Side-chain replacements in a nanobody designed against a DUF4376 protein

The target is a DUF4376 domain-containing protein from Alphaproteobacteria.

Target sequence: MIDFAQDPEFRRRRDHDAVNAERTRRLEAGSIFTVPGYGDVALQARLQDMVTLSGLLDGAQARIAAGDVTTIKRFRDRDNTDHLLTPPQIAQMVQIGTAWVEAVYNASWDIKKLDPVPADFTDDGHWPPVR

Starting nanobody binder, numbered sequentially rather than by an antibody scheme: QVQLQESGGGLVQPGGSLRLSCAASGSISSFNVMGWYRQTPGNQRELVATISSGGGTLYADSLKGRFTISRENAENTVYLQMNSLKPEDTAIYYCKYIELDPGNKLSSYWGQGTQVTVSS

Predicted starting complex, target first:
Amino acid sequence: MIDFAQDPEFRRRRDHDAVNAERTRRLEAGSIFTVPGYGDVALQARLQDMVTLSGLLDGAQARIAAGDVTTIKRFRDRDNTDHLLTPPQIAQMVQIGTAWVEAVYNASWDIKKLDPVPADFTDDGHWPPVR
Amino acid sequence: QVQLQESGGGLVQPGGSLRLSCAASGSISSFNVMGWYRQTPGNQRELVATISSGGGTLYADSLKGRFTISRENAENTVYLQMNSLKPEDTAIYYCKYIELDPGNKLSSYWGQGTQVTVSS
């Protein structure tokens, strides 16, 4: 019987898949972010959240370009808390959230550069902090 | 800077099929979401389907089962297979590309749109 668990390429692919799964878990769990001038908002980065945030950003940027920095828009966050945000606050919220998403991806790529992938790759020390 | 090239629209009979494609070029990020929106006159663009570079998909609930989005990452091209087309699917279909820029900036780009017309 061929033991695929002993094949270096199979083990590396398995380990990279495990890192990707951990990245997805962390992105979907999300974090709390402080929006300057407003307060804390809980965000998560499932695919539907990225689509929603892109649409909010598009709308906020259009309002800002038209000179409107005051019209309030309601946003319901990860924890079902409603927020009333101005166009600049929406743009800042999205920017802060996406910076965190990038940091999570970068952490996953840094882990995958190691050979072998560390057995403790799920420890919080390998990943961006969360609140 | 991302450019999108859409193709595949046209006229089709009810019950027919079309396949739209959208190729992204330029400075393509390793994490991006591409997808399709559609618009009828007097209305806002509505989501049809999206797919991430990692393969995750999202569909508008009313279109699930009839439309399938797929992606070829080597060419940064997404496809929308539209089956069982109905007159209410008549719209301009727009490709959208969403990315994280270097420096943590969420950016999006739109294609010029391709007309899909479903009529008897």

Every structure and every statement about binding here comes from computation, not from experiment.

With binder phenylalanine 31 changed to tyrosine, predicted binding to the target is maintained. The replacement adds a hydroxyl to an aromatic ring in CDR1, the first binding loop. Neither version settles into a reliable position on the target, so there are no contacts to interpret. The starting design remains the parent sequence, the best so far and the one on which the next variant is built.

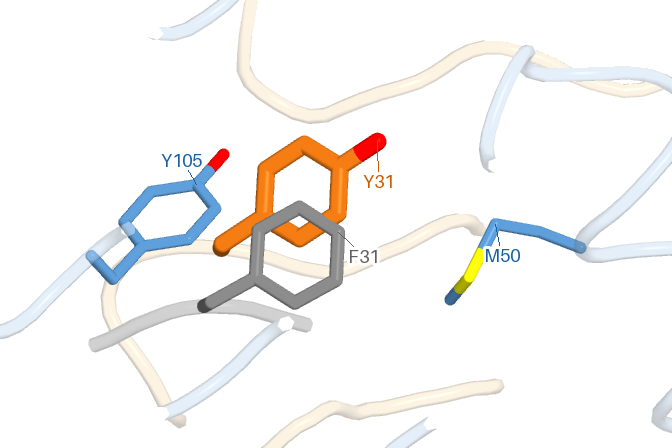
Phenylalanine 31 to tyrosine near target Met50 and Tyr105, with the old side chain gray, the new one orange and target residues blue. Each close-up shows one of several predicted models, with close polar atoms joined by dashes; the text goes by what most predictions agree on, which may be fewer bonds.

Changing glycine 54 to glutamate, in the binder's CDR2, sends predicted binding far above that of the parent sequence. The binder now takes up a well-defined position, with Glu54 forming a salt bridge to target Arg23. Glycine has no side chain to offer this positive charge, and the new carboxylate plausibly anchors the complex. This variant becomes the parent sequence.

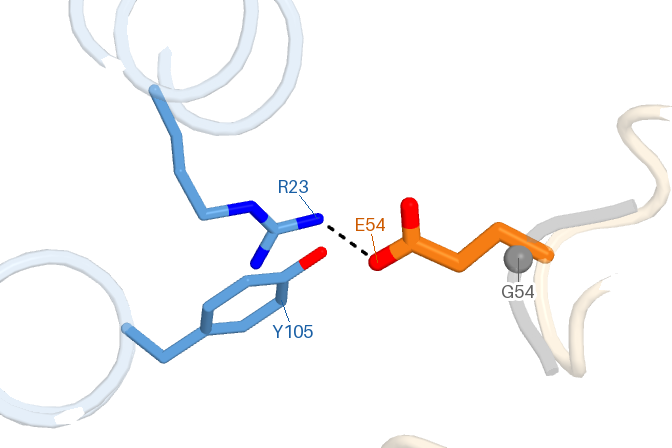
Glycine 54 to glutamate, with target Arg23 and Tyr105.

Replacing isoleucine 98 with threonine, in CDR3, is predicted to reduce affinity greatly. Isoleucine rests against target Ser54, whereas the smaller, more polar threonine only grazes it. Binder Ser108 also trades its hydrogen bond with target Asp58 for one with Ser54, and the backbone of binder Asn104 gains a bond to target Thr98. The new bonds apparently cannot make up for what is lost, which suggests that nonpolar bulk matters here even beside a polar target residue. Ile98 is kept.

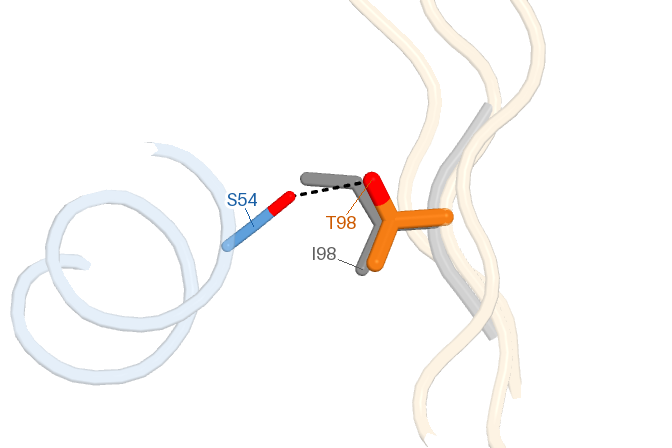
Isoleucine 98 to threonine, with target Ser54.

The binder with threonine 57 changed to serine is expected to underperform the parent sequence. Both versions of this CDR2 residue make only glancing contact with target Leu47, so the contacts do not explain the decline. Serine lacks the branching methyl group of threonine, which may help hold the local backbone in shape. Thr57 stays.

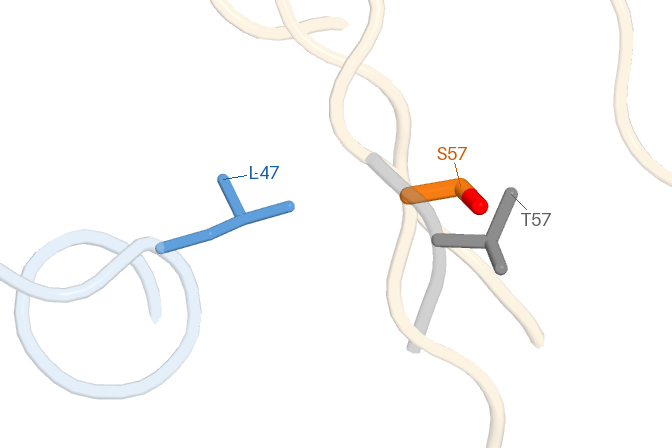
Threonine 57 to serine, with target Leu47.

Taken alone, the phenylalanine 31 to leucine variant is predicted to bind less tightly than the parent sequence. Leucine still lies against target Tyr105, as the ring did, but binder Ser30 loses contact with target Trp109 and binder Leu106 with target Leu53. The cost seems to come from a shift in the surrounding fit, and the replacement is dropped.

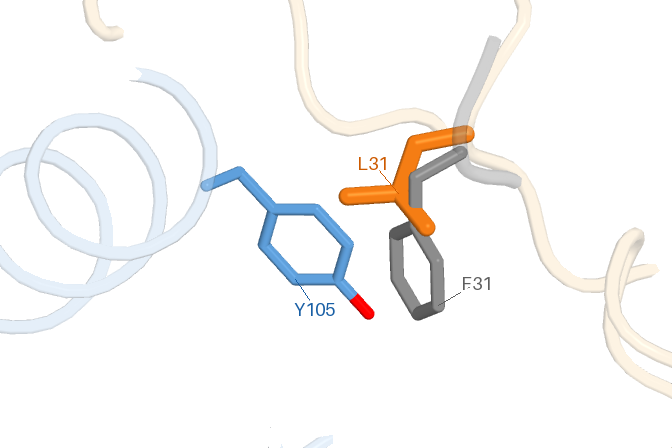
Phenylalanine 31 to leucine, with target Tyr105.

With serine 30 changed to arginine and valine 33 to phenylalanine, both in CDR1, predicted binding is enhanced. Arg30 keeps the contact that serine made with target Trp109, and its long, positive side chain is a chemically suitable partner for an indole ring. Where Val33 reached only target Leu47, Phe33 spreads across Leu47, Met50 and Val51, a nonpolar patch of helix. Binder Thr50 also meets Leu47, while binder Leu58 leaves Val51. Broader hydrophobic coverage is a plausible cause, but the replacements arrive together and neither can claim the gain. Both enter the parent sequence.

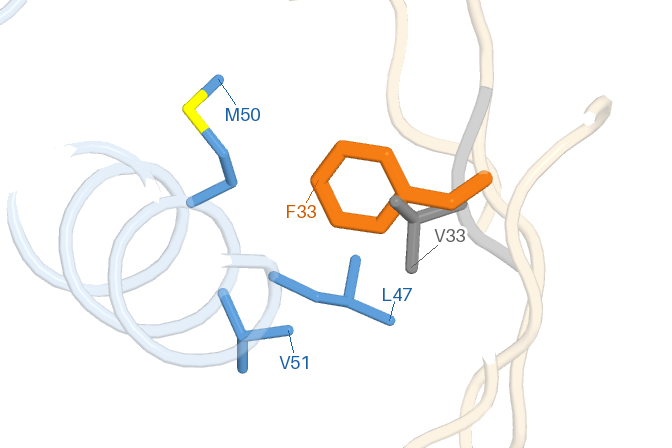
Valine 33 to phenylalanine, with target Leu47, Met50 and Val51.

Changing asparagine 104 to glycine in CDR3 moves predicted binding up from the parent sequence. Asparagine leaned on target Ala99 and made a backbone hydrogen bond to target Glu102. Glycine gives up the Ala99 contact but keeps that bond and adds one to target Thr98, while the backbone of neighboring binder Gly103 reaches target Gln95. A residue without a side chain probably lets the loop bend closer to this helix. Gly104 is carried forward.

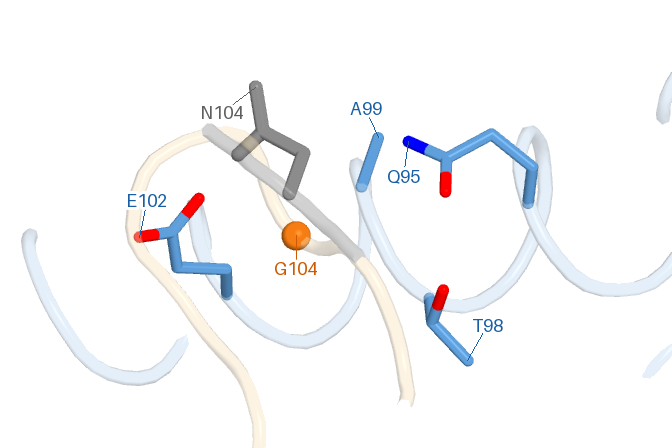
Asparagine 104 to glycine, with target Gln95, Thr98, Ala99 and Glu102.

Replacing lysine 105 with arginine in the same loop is an affinity-neutral change in the model. Lysine brushes target Gln95, and arginine, with the same charge, brushes Gln95 and Thr98. The bond from binder Gly103 to Gln95 disappears without evident cost, so it may be dispensable. The parent sequence keeps Lys105.

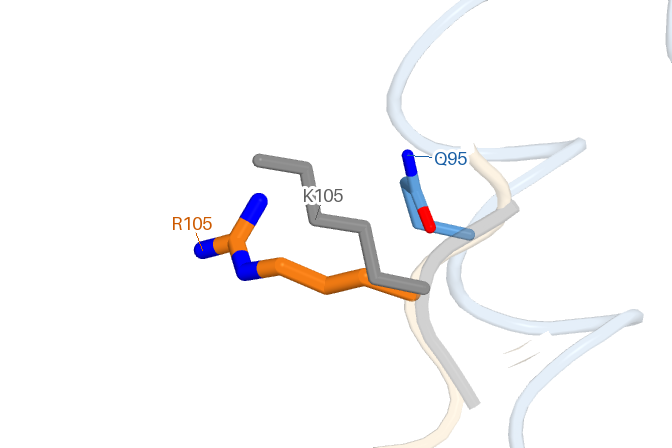
Lysine 105 to arginine, with target Gln95.

The binder with leucine 100 changed to isoleucine matches the parent sequence in predicted binding. Either isomer at this CDR3 position nestles against target Thr98, Val101 and Glu102. Binder Glu54 gains a hydrogen bond to target Trp109 and binder Gly104 a backbone bond to target Ala99, while the contacts of binder Phe33 with Val51 and binder Gly103 with Gln95 lapse. The site appears to accept either shape of aliphatic side chain, and Leu100 is retained.

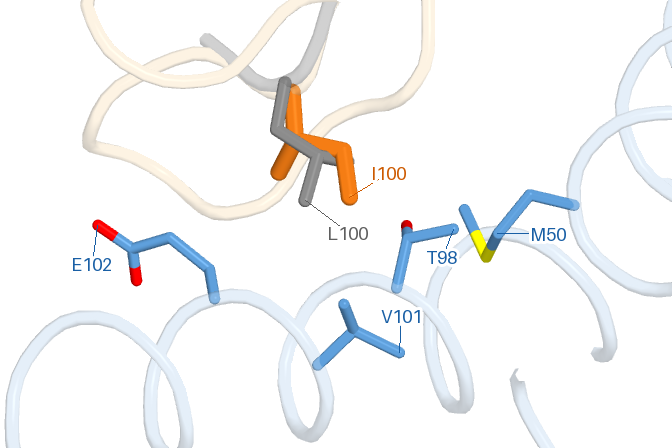
Leucine 100 to isoleucine, with target Met50, Thr98, Val101 and Glu102.

Taken together, serine 52 to isoleucine in CDR2 and leucine 106 to phenylalanine in CDR3 give a variant expected to bind less tightly than the parent sequence. Ile52 presses against target Leu47, which serine hardly reached. Leu106 sits among target Leu53, Ser54, Val94 and Thr98; Phe106 keeps these partners, extends to Met50 and Leu57, and makes a backbone bond to Gln95 as binder Gly103 loses its own. Binder Phe31 also meets Met50. More contact is therefore no guarantee of a better design. Crowding is possible, but the contacts do not show which replacement is responsible, and neither is kept.

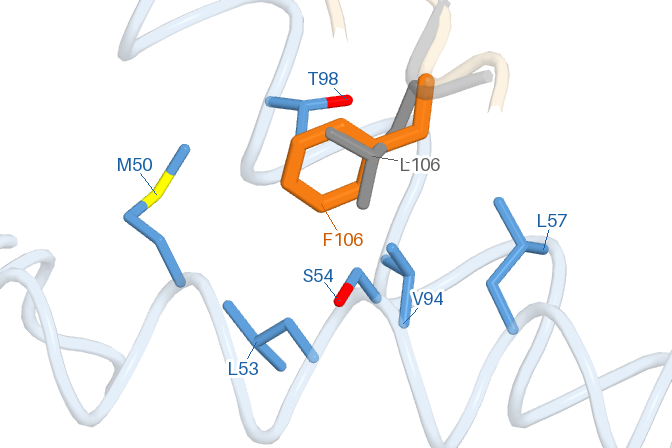
Leucine 106 to phenylalanine, with target Met50, Leu53, Ser54, Leu57, Val94 and Thr98.

With phenylalanine 33 changed to lysine and glycine 103 to arginine, predicted binding is sharply reduced. The binder no longer has a dependable position on the target. In the parent sequence, Phe33 covers target Leu47, Met50 and Val51, and the Gly103 backbone bonds to target Gln95 and Glu102. A charged lysine is a poor match for the nonpolar patch, and arginine could hinder the loop's approach, but their effects cannot be separated. Both are discarded.

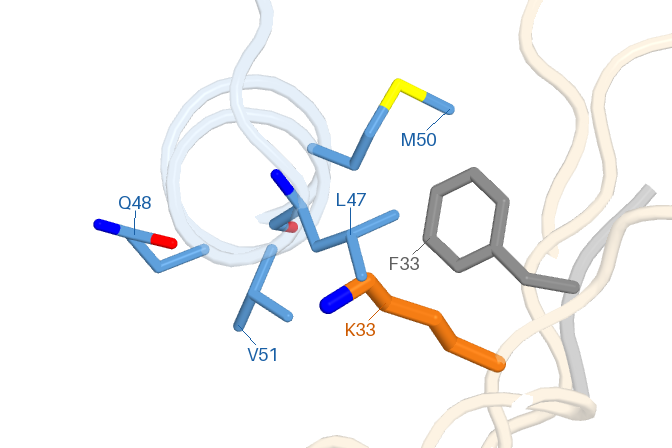
Phenylalanine 33 to lysine, with target Leu47, Gln48, Met50 and Val51.

Changing phenylalanine 31 to valine raises predicted binding above that of the parent sequence. Valine preserves the contacts that the ring now makes with target Tyr105 and Trp109, while binder Thr50 takes over from Phe33 against target Val51. An aromatic ring is evidently unnecessary here. Smaller size alone is not the explanation, since leucine fared worse, although in an earlier parent sequence. The compact, branched shape of valine may simply fit better beside these target rings. Val31 joins the parent sequence.

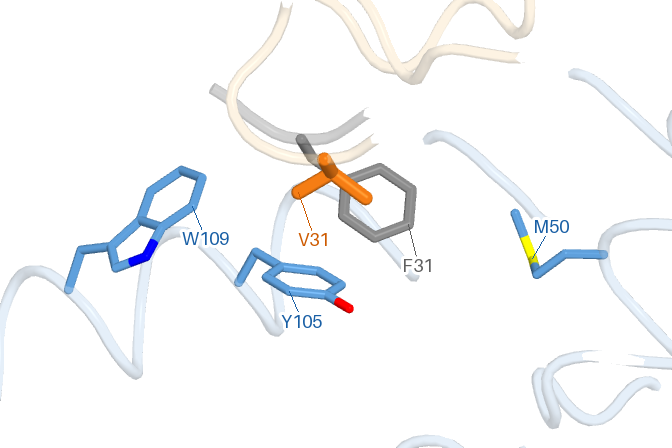
Phenylalanine 31 to valine, with target Met50, Tyr105 and Trp109.

Replacing glycine 104 with valine is computed to be an affinity-reducing change. The backbone bonds from glycine to target Thr98 and Glu102 vanish, leaving valine in faint contact with Glu102, and binder Gly103 loses its bond to Gln95. Branching close to the backbone restricts its angles and probably keeps the loop from lying along the helix. Gly104 stays.

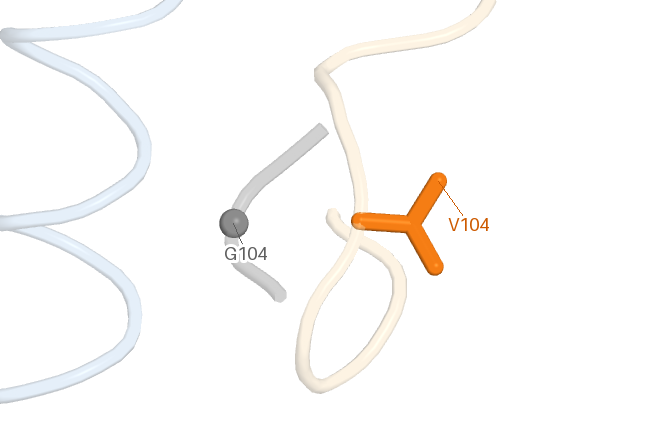
Glycine 104 to valine, with the old binder laid onto the new pose and no target residue close enough to be drawn.

The binder with phenylalanine 33 changed to tryptophan and isoleucine 98 to leucine is predicted to match the parent sequence. Trp33 covers target Leu47 and Met50 as phenylalanine does, and Leu98 keeps the contact with target Ser54. Binder Leu106 gains target Met50 but loses Leu53 and Val94. Both replacements preserve hydrophobic character, which may be why the pair is tolerated, though opposing effects could also cancel. The parent sequence is unchanged.

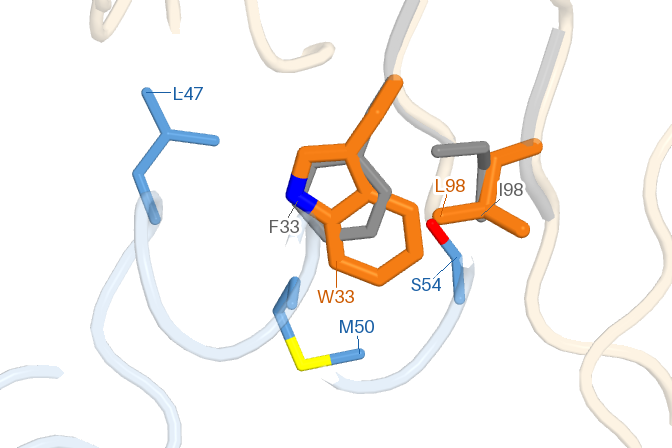
Phenylalanine 33 to tryptophan and isoleucine 98 to leucine, with target Leu47, Met50 and Ser54.

Taken alone, the threonine 57 to valine variant is expected to bind about as tightly as the parent sequence. Like threonine, valine only skims target Leu47. It keeps the branched shape and lacks the hydroxyl, whereas the less favorable serine did the reverse, so shape seems to matter more here than hydrogen bonding. Thr57 remains.

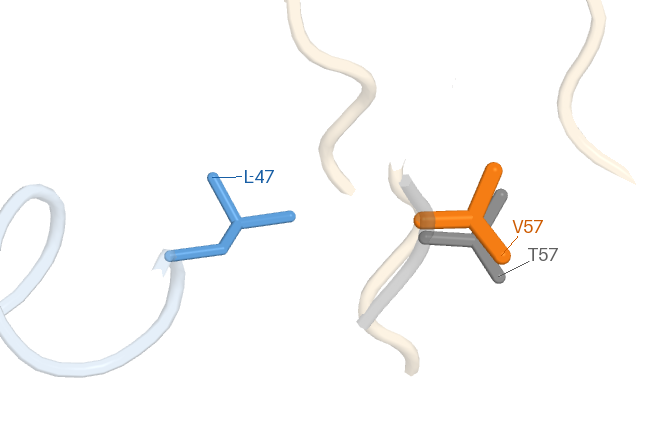
Threonine 57 to valine, with target Leu47.

With glycine 104 changed to arginine, predicted binding is reduced. Arginine resembles the original asparagine, lying against target Ala99 and keeping the backbone bond to Glu102 but not the one to Thr98. Binder Gly103 loses Gln95, and binder Leu106 leaves target Leu53 and Val94 for Leu57 and a backbone bond to Gln95. Asparagine, valine and arginine all fare worse than glycine, suggesting that a side chain here disturbs the seating of the loop. Gly104 is kept.

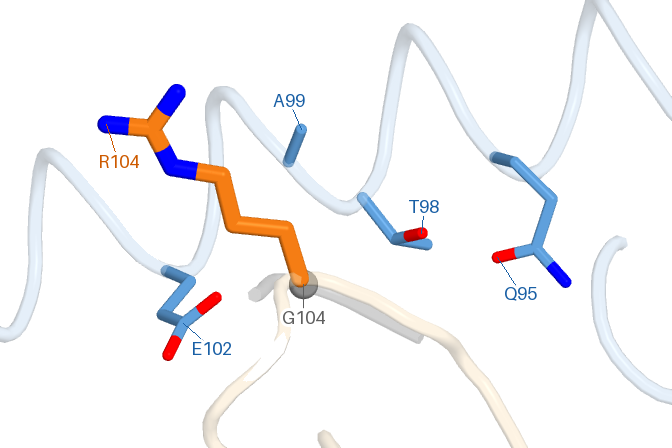
Glycine 104 to arginine, with target Gln95, Thr98, Ala99 and Glu102.

Changing glycine 103 to lysine leaves predicted binding level with the parent sequence. The backbone bonds from glycine to target Gln95 and Glu102 give way to light contact with Ala99 and Glu102, with no salt bridge. Binder Gly104 also loses its bond to Glu102, while binder Leu106 gains target Leu57. These bonds therefore seem individually expendable, and position 103 appears more forgiving than its neighbor. Lysine is not adopted.

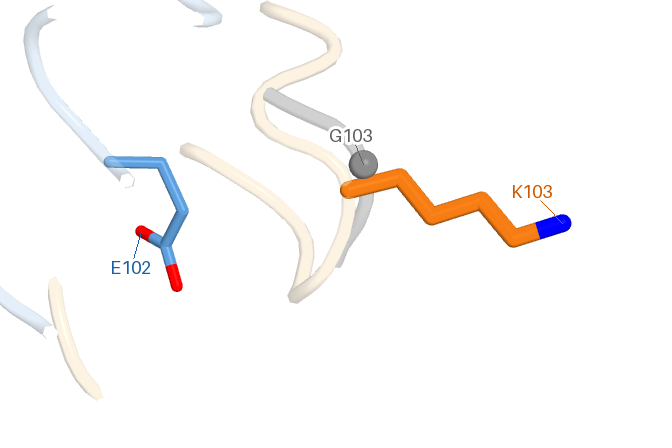
Glycine 103 to lysine, with target Glu102.

The best design overall carries Arg30, Val31, Phe33, Glu54 and Gly104. It has a confidently modelled interface and is predicted to bind far better than the starting nanobody.

Final sequence: QVQLQESGGGLVQPGGSLRLSCAASGSISRVNFMGWYRQTPGNQRELVATISSEGGTLYADSLKGRFTISRENAENTVYLQMNSLKPEDTAIYYCKYIELDPGGKLSSYWGQGTQVTVSS

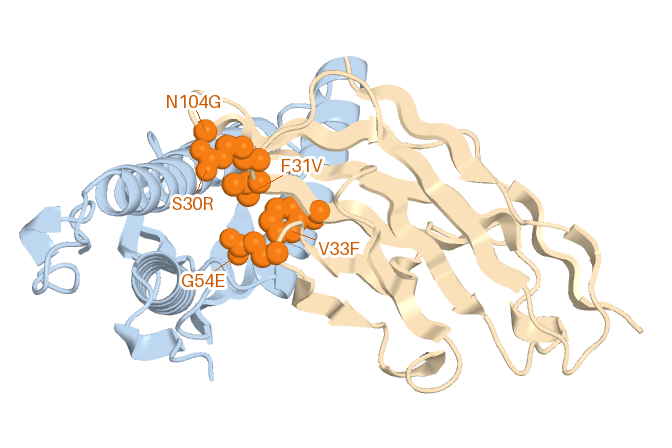
The whole final complex, with the target pale blue, the binder pale orange and the side chains that differ from the start as orange spheres.

The predictions favor a binder that covers the target's helical surface with well-fitted nonpolar side chains and holds it with complementary charges. The clearest gain comes from an acidic residue at binder position 54, facing target Arg23. Binder Lys96, never varied, supplies another salt bridge, to target Asp58, and a hydrogen bond to target Ser54, while binder Ser108 also bonds to Asp58.

In CDR1, the models favor valine at 31 against target Tyr105 and Trp109, and arginine at 30 against Trp109 along with an aromatic residue at 33 over Leu47 and Met50. Binder Thr50 and Leu58 complete the cover around target Val51. In CDR3, they favor a bulky aliphatic residue at 98 against target Ser54, leucine or isoleucine at 100 against Thr98, Val101 and Glu102, and leucine at 106 among Leu53, Ser54, Val94 and Thr98. Glycine at 104 lets the binder's backbone bond to the target helix.

The predictions argue against threonine at binder position 98, serine at 57, leucine at 31 and any of the side chains tried at 104. They also disfavor Lys33 combined with Arg103, and Ile52 combined with Phe106, a pair that enlarges the contact surface yet lowers the expected affinity.